Researcher: The target is a WYL domain-containing protein from Secundilactobacillus: MLPGGKKINYKFRYWAYPQTALDKLPNSRVTHTYPDGSVDIEGADLGAQGALLWVLSQGKNLKVIRPQSLVDLVKANLKATLAFYEDDAE

The starting nanobody, numbered sequentially along its chain, is: EVQLQASGGGLVQAGGSLRLSCAASRSILFFNSMGWYRQAPGKQRELVASILSNGYTYYPDSVKGRFAISRDNAENTVYLQMNSLKPEDTAVYYCNTFEHPGKEFWGQGTQVTVSS

A model of the two together, with the target as the first chain:
Amino acid sequence: MLPGGKKINYKFRYWAYPQTALDKLPNSRVTHTYPDGSVDIEGADLGAQGALLWVLSQGKNLKVIRPQSLVDLVKANLKATLAFYEDDAE
Amino acid sequence: EVQLQASGGGLVQAGGSLRLSCAASRSILFFNSMGWYRQAPGKQRELVASILSNGYTYYPDSVKGRFAISRDNAENTVYLQMNSLKPEDTAVYYCNTFEHPGKEFWGQGTQVTVSS
């Protein structure tokens, strides 16, 4: 079955206004604040497909810490996407 | 490697203003965070301002409303505007950047002294 139907427990590091992420992620919470003001945000029961889409929308504002399965999907997507732009004919 | 050069410190009377600058040796456009810290003698280094990758700024209560961080991506420079200065703001001020977690750069300090 597609990964998007699976629920995940997650941890992200977030370099933006924390409430933006908390509003988007139901029942999430800040679990750590770094010296620079960035935060770790954790939660459970997030649909993996929706998580992937939102994570990719955040760019360098967000790093997936766990689960590894989501990290791998983000890396694969970014690699494939980058390939569009490395052709000199473009 | 990124080299950071902090400047703009000095002696100022209470109630006065100073503007600190932190010039980076290359582009910082996509860095995760940039910040200013200070350390007074006998005290631990503390954050006074940060600006995060999407422009969100963060300040501790001790300086909120008095200090403002900004950046100029074309000049690869981060600024700290310090207003309504108090003697307790006296410290060595350091800028830093994180390109990403685990890749941190620090500038040399610049002394700020606020006389009563």
């Amino acid at each position: 079955m597609l990964p998007g139907g699976k629920k995940i427990n997650y941890k992200f590091r977030y370099w933006a206004y924390p409430q933006t992420a908390l509003d988007k992620l139901p029942n999430s919470r800040v679990t750590h604040t770094y010296p620079d003001g960035s935060v770790d945000i954790e939660g459970a029961d997030l649909g993996a497909q929706g998580a992937l889409l939102w994570v990719l929308s955040q760019g360098k504002n967000l790093k997936v810490i766990r689960p590894q399965s989501l990290v791998d999907l983000v890396k694969a997507n970014l690699k494939a996407t980058l390939a569009f732009y490395e052709d000199d004919a473009e | 490697e990124v080299q950071l050069q902090a400047s703009g410190g000095g002696l100022v009377q209470a109630g006065g203003s100073l503007r600190l600058s932190c010039a980076a040796s290359r582009s910082i456009l996509f860095f995760n965070s940039m910040g200013w810290y200070r350390q007074a003698p006998g005290k631990q280094r503390e954050l006074v301002a940060s600006i995060l990758s999407n422009g969100y700024t963060y300040y501790p209560d001790s300086v909120k409303g008095r200090f403002a961080i900004s950046r100029d991506n074309a000049e690869n420079t981060v600024y700290l505007q310090m207003n309504s200065l108090k003697p307790e703001d006296t410290a060595v001020y350091y800028c830093n950047t994180f390109e990403h977690p685990g890749k941190e750069f620090w500038g040399q300090g610049t002394q700020v002294t606020v006389s009563s």

Modeller: All structures and binding effects here are computed predictions, not experimental measurements.

Researcher: Does the nanobody's F30G variant show enhanced affinity over the starting design?

Modeller: No, predicted affinity is greatly diminished. Binder F30, in CDR1, hydrogen bonds through its backbone to target K60, and the variant has no reliable bound pose. Glycine keeps those backbone atoms, so its flexibility or the missing ring may unsettle the loop.

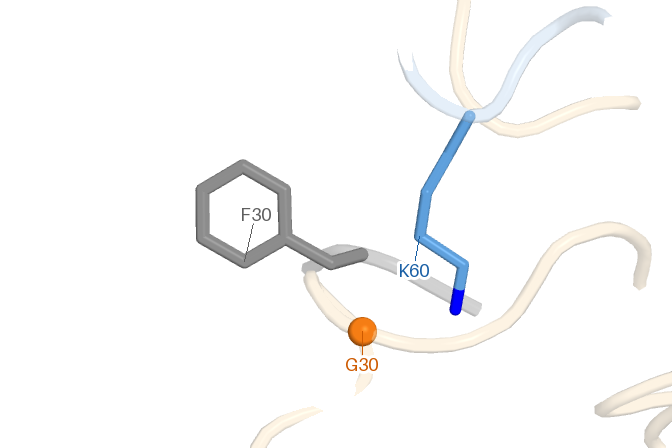
F30G overlaid on the earlier pose near target K60, with the old side chain gray, the new residue orange and the target blue. Throughout, dashed lines are the polar contacts of just the one model drawn; the text counts only contacts that most of the models share.

Researcher: Claim: the F31S/N32M variant and the running best bind about equally. True or false?

Modeller: False; it is predicted to bind far worse, with no clear placement. In CDR1, F31 has no steady target contact, while N32 rests against target W15 and hydrogen bonds to the K60 backbone. Methionine lacks that amide, though either mutation could be responsible.

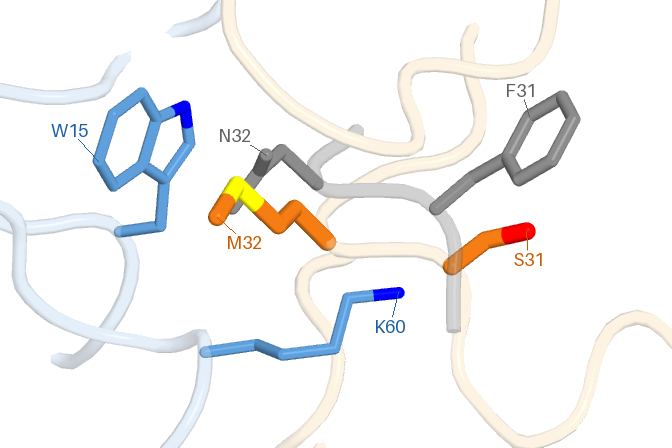
F31S/N32M with target W15 and K60.

Researcher: Is Y56S better, worse or the same as the running best for binding?

Modeller: Much worse, in the prediction. Binder Y56, in CDR2, lies against target A16, Y17 and P18. Serine is probably too small to cover that patch, and no dependable pose emerges.

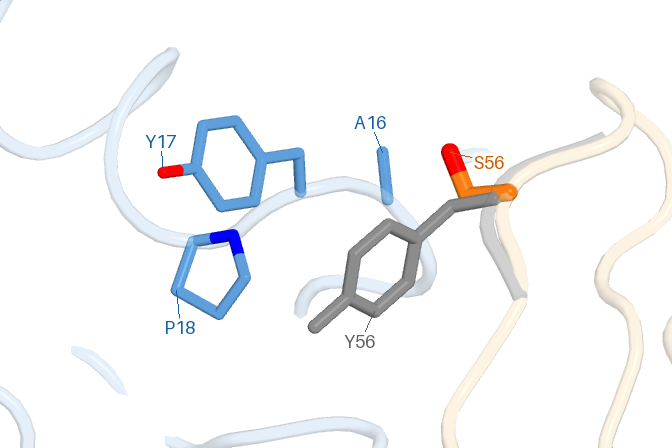
Y56S overlaid on the earlier pose beside target A16, Y17 and P18.

Researcher: I'm worried F30G/Y58N might wreck binding. Should I be?

Modeller: Yes, binding is predicted to worsen sharply. The pair alters the residue bonded to target K60 and removes a CDR2 ring that touches target G37, leaving the pose uncertain. F30G is already damaging alone, so this says little about Y58N.

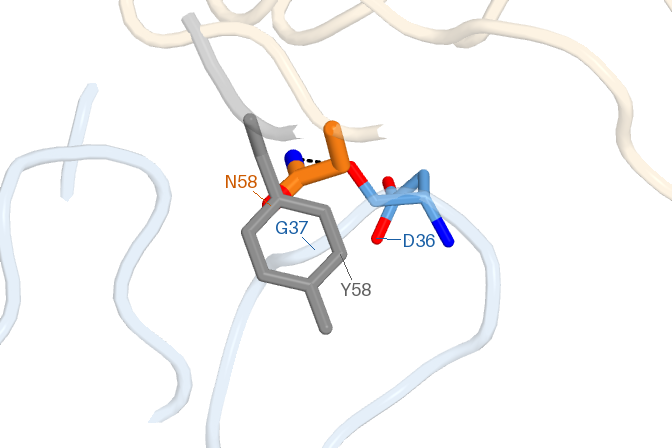
The Y58N mutation beside target D36 and G37.

Researcher: Does L52F/N54K show enhanced affinity over the running best?

Modeller: No, modelled affinity falls steeply, and the variant cannot be placed reliably. In CDR2, L52 fits against target W15, D36 and S38, and N54 against target A16 and N61. A bulkier ring or a long, charged lysine could crowd this area, but their effects aren't separated.

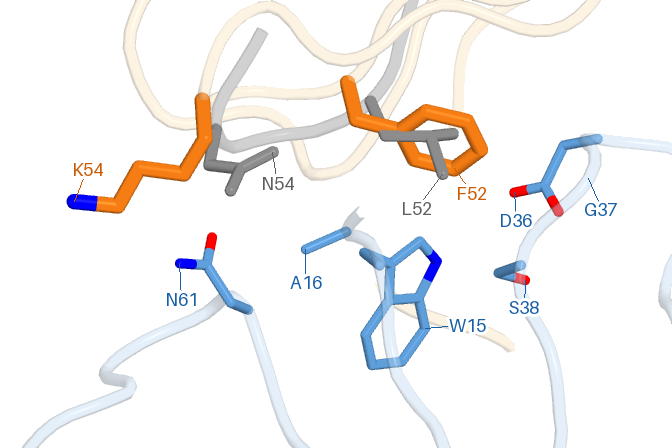
L52F/N54K overlaid on the earlier pose near target W15, A16, D36, S38 and N61.

Researcher: Claim: F30V and the running best bind about equally. True or false?

Modeller: False; the variant is predicted to bind worse, though the drop is smaller than with glycine. Without a trustworthy pose, the backbone bond to target K60 is in doubt. Valine may replace only part of the support that phenylalanine gives the loop.

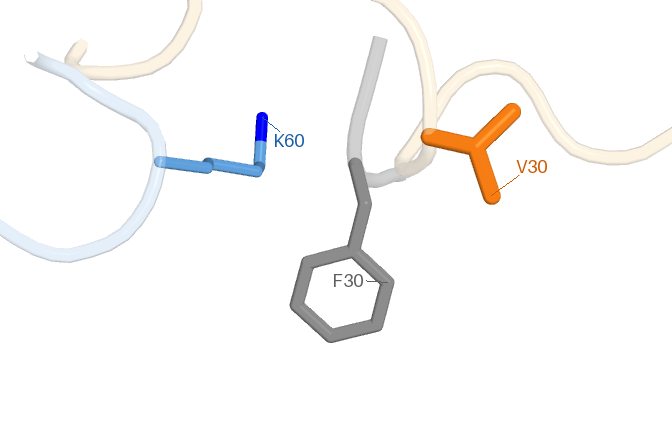
F30V beside target K60.

Researcher: Is S33R better, worse or the same for binding?

Modeller: Far worse, as computed. Binder S33, in CDR1, sits against target D36 and hydrogen bonds to it. Arginine might seem a natural partner for aspartate, but no convincing pose forms, suggesting there is too little room for it.

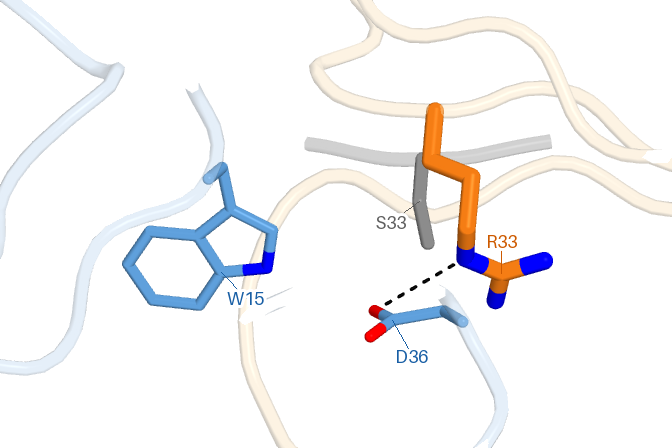
S33R with target W15 and D36.

Researcher: Should I worry that F30L/F98H might wreck binding?

Modeller: Yes, a large loss is predicted, with the pose unresolved. Binder F30 reaches target K60 through its backbone, and F98, in CDR3, has no consistent target contact. The contacts don't explain the loss; either ring might help shape the nanobody's loops.

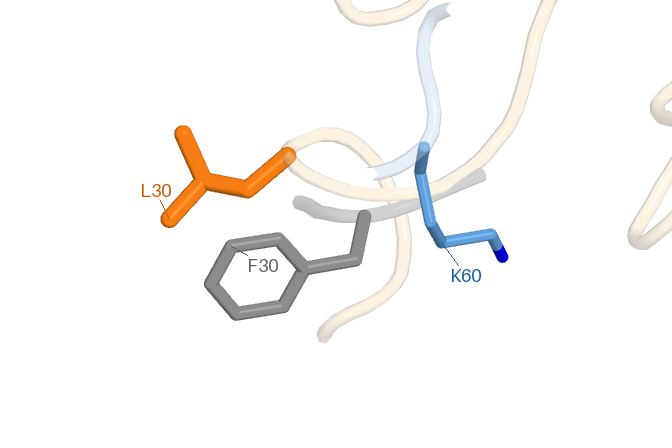
The F30L mutation beside target K60.

Researcher: Does N32L show enhanced affinity over the running best?

Modeller: No, expected affinity is much diminished, and no clear pose remains. Leucine is close to asparagine in size and might still touch target W15, but its side chain cannot hydrogen bond to the target's K60 backbone. Like the methionine variant, it points to a need for the polar amide.

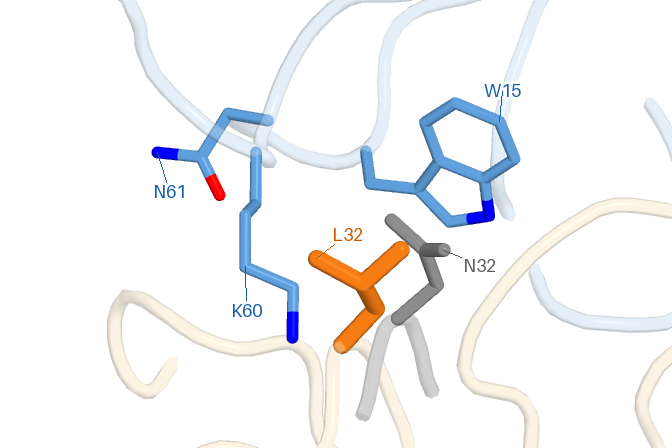
N32L among target W15, K60 and N61.

Researcher: Claim: Y58N alone and the running best, still the starting design, bind about equally. True or false?

Modeller: False; the variant is predicted to bind far better and becomes the running best. Where tyrosine leans on target G37, asparagine hydrogen bonds to the backbone of target D36. Binder N54 also gains backbone hydrogen bonds to target W15 and N61, while binder S53 loses its bond to W15. The smaller residue may let CDR2 settle more snugly, a benefit apparently masked earlier by F30G.

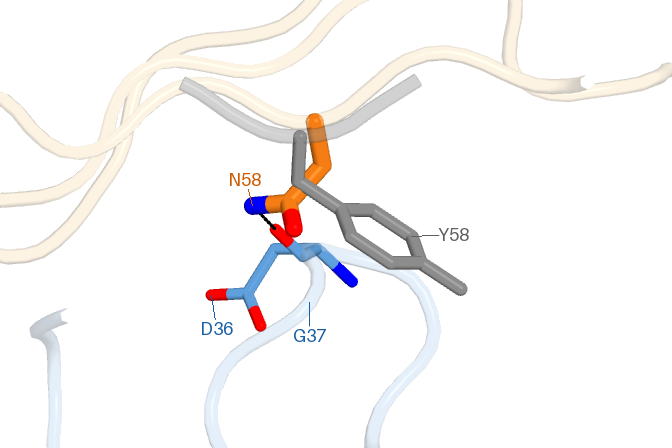
Y58N with target D36 and G37.

Researcher: Is L52T better, worse or the same as this new running best?

Modeller: Much worse, by prediction. Threonine still touches target W15 and adds a hydrogen bond to its backbone, but gives up leucine's contact with target D36 and S38. Binder N58 now touches target G37, while binder N54 loses its backbone bonds to W15 and N61. The added bond seems poor compensation for leucine's fit.

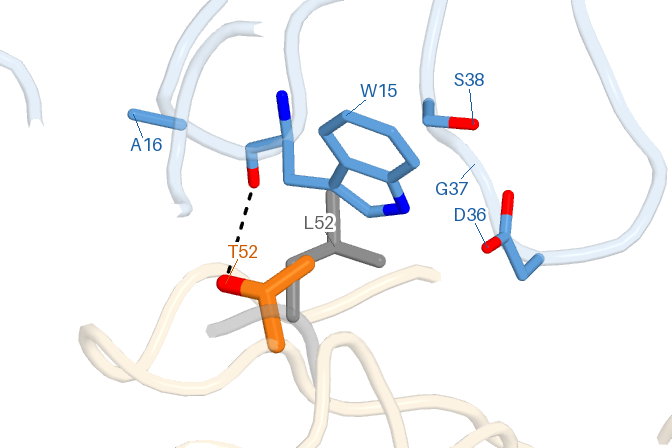
L52T with target W15, D36, G37 and S38.

Researcher: I'm worried Y56V might wreck binding. Should I be?

Modeller: Yes, modelled binding worsens greatly, with no settled pose. Valine is hydrophobic but short, and probably cannot span target A16, Y17 and P18 as tyrosine does. Taken with serine, this suggests the patch needs a broad side chain.

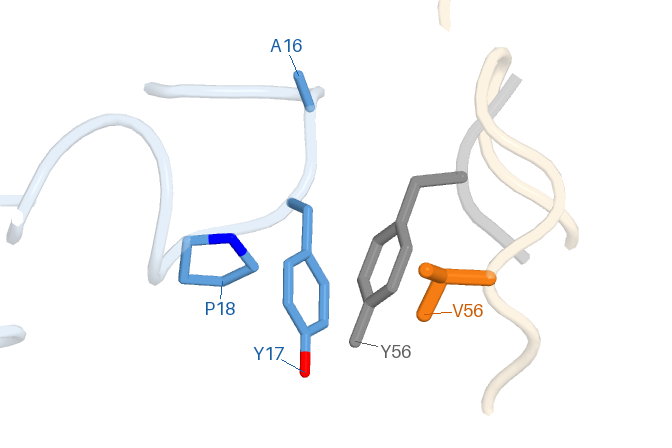
Y56V beside target A16, Y17 and P18.

Researcher: Does L52Y show enhanced affinity over the running best?

Modeller: No, predicted affinity drops sharply and the placement becomes unreliable. Leucine nestles among target W15, D36 and S38, where a rigid tyrosine ring may not fit. With the smaller threonine also losing, this site appears selective for size and shape.

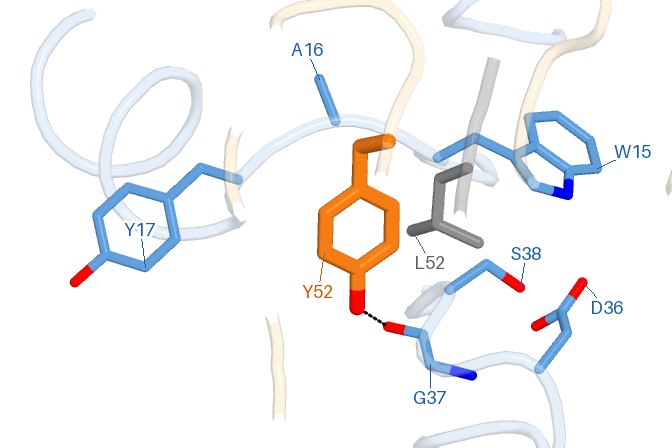
L52Y among target W15, D36 and S38.

Researcher: Claim: L52M/N54F and the running best bind about equally. True or false?

Modeller: False; computed binding is far worse, without a credible pose. Methionine changes the shape presented to target W15, D36 and S38. Phenylalanine adds bulk where binder N54 touches target A16 and bonds through its backbone to target W15 and N61. Either could disturb CDR2.

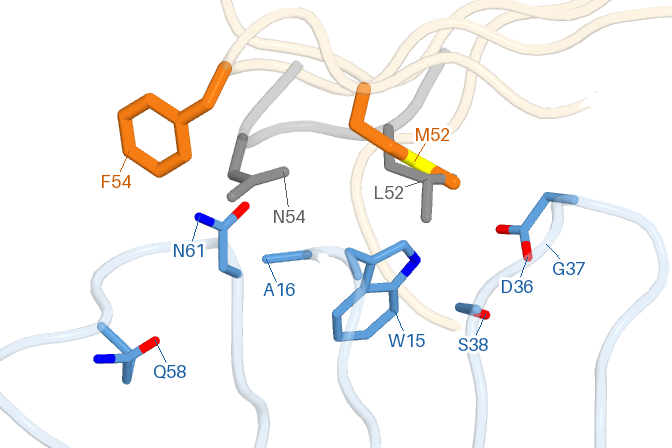
L52M/N54F with target W15, A16, D36, S38 and N61.

Researcher: Is N54G/T57L better, worse or the same as the running best?

Modeller: Better, in the prediction, so both mutations join Y58N in the running best. Glycine gives up asparagine's packing against target A16 and N61 but keeps the backbone bonds to W15 and N61, and binder G55 gains a backbone bond to target Y17. Glycine may ease this CDR2 turn. Neither threonine nor leucine at binder position 57 steadily touches the target, but an indirect contribution remains possible.

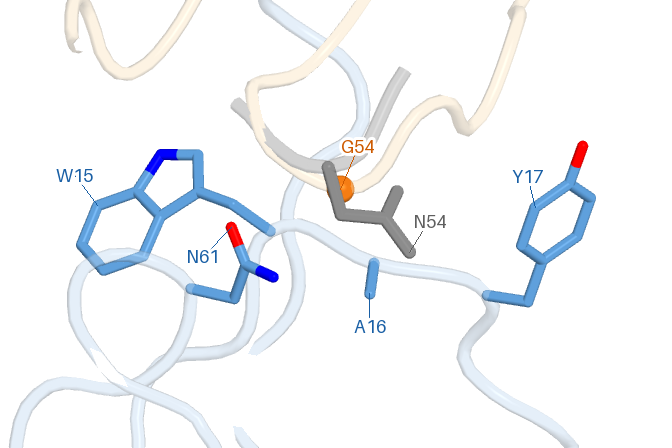
The N54G mutation with target W15, A16, Y17 and N61.

Researcher: Should I worry that S53D/Y56W might wreck binding?

Modeller: Yes, binding is predicted to be much weaker. In CDR2, position 53 trades serine's hydrogen bond to target N61 for contact and a salt bridge with target K60. Tryptophan covers target A16, Y17 and P18, as tyrosine does. These contacts don't readily explain the loss, though burying a charge or fitting a larger ring could be costly.

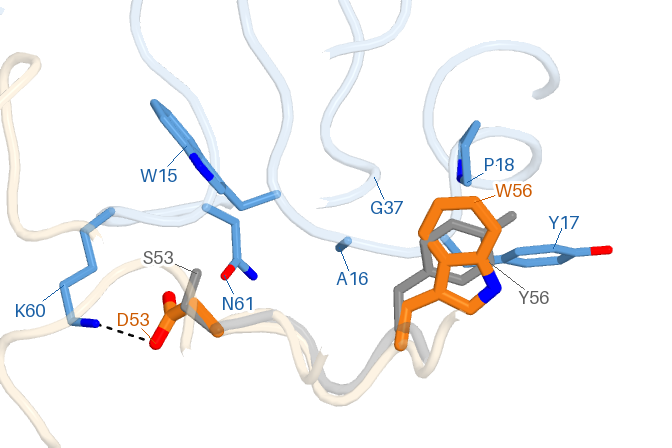
S53D/Y56W with target A16, Y17, P18, K60 and N61.

Researcher: Does F30Y/S33Q show enhanced affinity over the running best?

Modeller: No, modelled affinity is diminished. Binder Y30 keeps the backbone bond to target K60, and binder L52 gains contact with target G37. Glutamine still touches target D36 but lacks serine's hydrogen bond to it. That is a plausible cause, although the tyrosine may contribute.

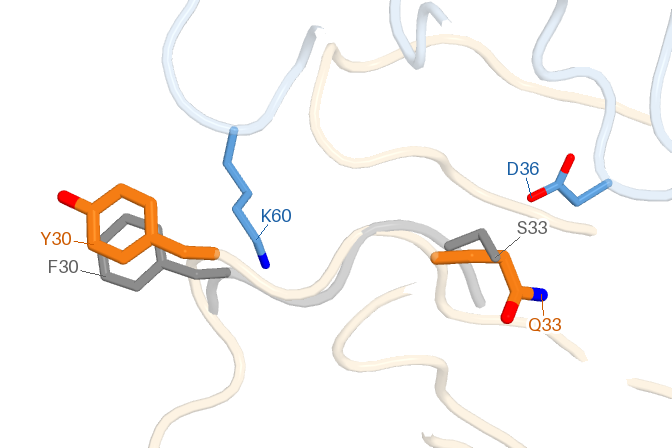
F30Y/S33Q with target D36 and K60.

Researcher: Claim: L52T/E99L and the running best bind about equally. True or false?

Modeller: False; the variant is expected to bind far worse, and its pose is unclear. It removes the leucine lying against target W15, D36 and S38 and alters CDR3 residue E99, whose backbone bonds to target K60. L52T loses heavily by itself in an earlier round, so E99L's effect is unknown.

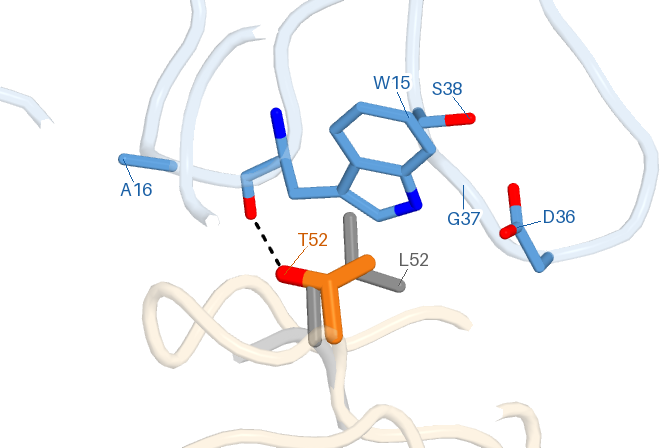
The L52T mutation near target W15, D36 and S38.

Researcher: Is Y56R/P101G better, worse or the same as the running best?

Modeller: Far worse, as predicted. Arginine keeps contact with target Y17 and P18 and bonds to the G37 backbone, but leaves A16. In CDR3, glycine loses proline's contact with target W15. Binder F30 and E99 lose their backbone bonds to target K60, which binder L29 now reaches, and binder G55 loses its bond to Y17. Such scattered changes suggest a shifted interface, which either mutation might cause.

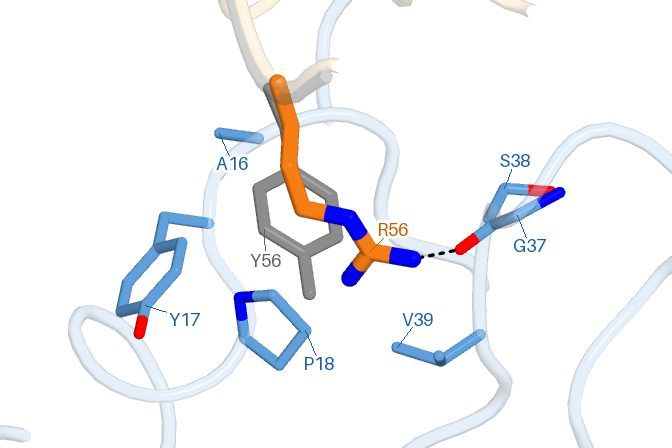
The Y56R mutation with target A16, Y17, P18 and G37.

Researcher: Which design is best overall?

Modeller: The N54G/T57L/Y58N variant, which has a confidently modelled interface and is predicted to bind far better than the start: EVQLQASGGGLVQAGGSLRLSCAASRSILFFNSMGWYRQAPGKQRELVASILSGGYLNYPDSVKGRFAISRDNAENTVYLQMNSLKPEDTAVYYCNTFEHPGKEFWGQGTQVTVSS

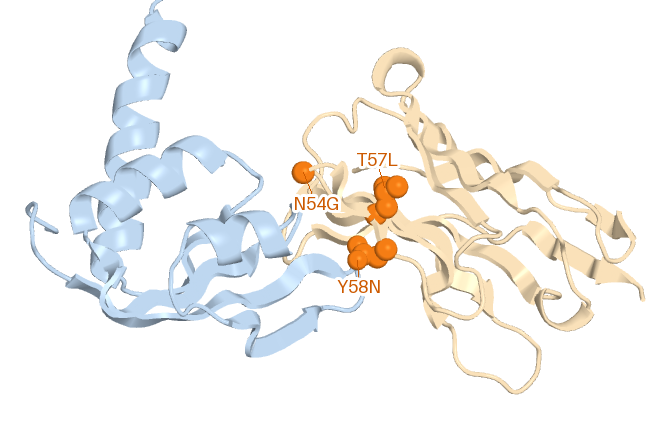
The whole final complex, with the target pale blue, the binder pale orange and side chains that differ from the start as orange spheres.

Researcher: What does this target want from a binder?

Modeller: The predictions favor a CDR2 that fits closely against the target's loops around W15 and D36. That means leucine at binder position 52 against target W15, D36 and S38, and tyrosine at 56 across target A16, Y17 and P18. Between them, binder S53 bonds to target N61, and glycines at 54 and 55 offer their backbones to target W15, N61 and Y17, though G54's benefit is seen only together with L57. Asparagine in place of tyrosine at 58 gives the clearest gain. In the final complex it rests against target G37 without the earlier D36 bond, so its compactness may matter most.

Around that core, the favored design keeps small polar serines at 33 and 50 for target D36, an amide at 32 for the target's K60 backbone, and proline at 101 against target W15. Binder F30 and E99 hold target K60 through their backbones, and even so, phenylalanine is preferred to glycine or valine at 30. The predictions argue against shrinking 56, putting a ring or threonine at 52, making 32 hydrophobic or lengthening 33. Bulky residues at 54 also look unpromising, though they appear only alongside other mutations. A new hydrogen bond or salt bridge is not enough to justify giving up the existing fit.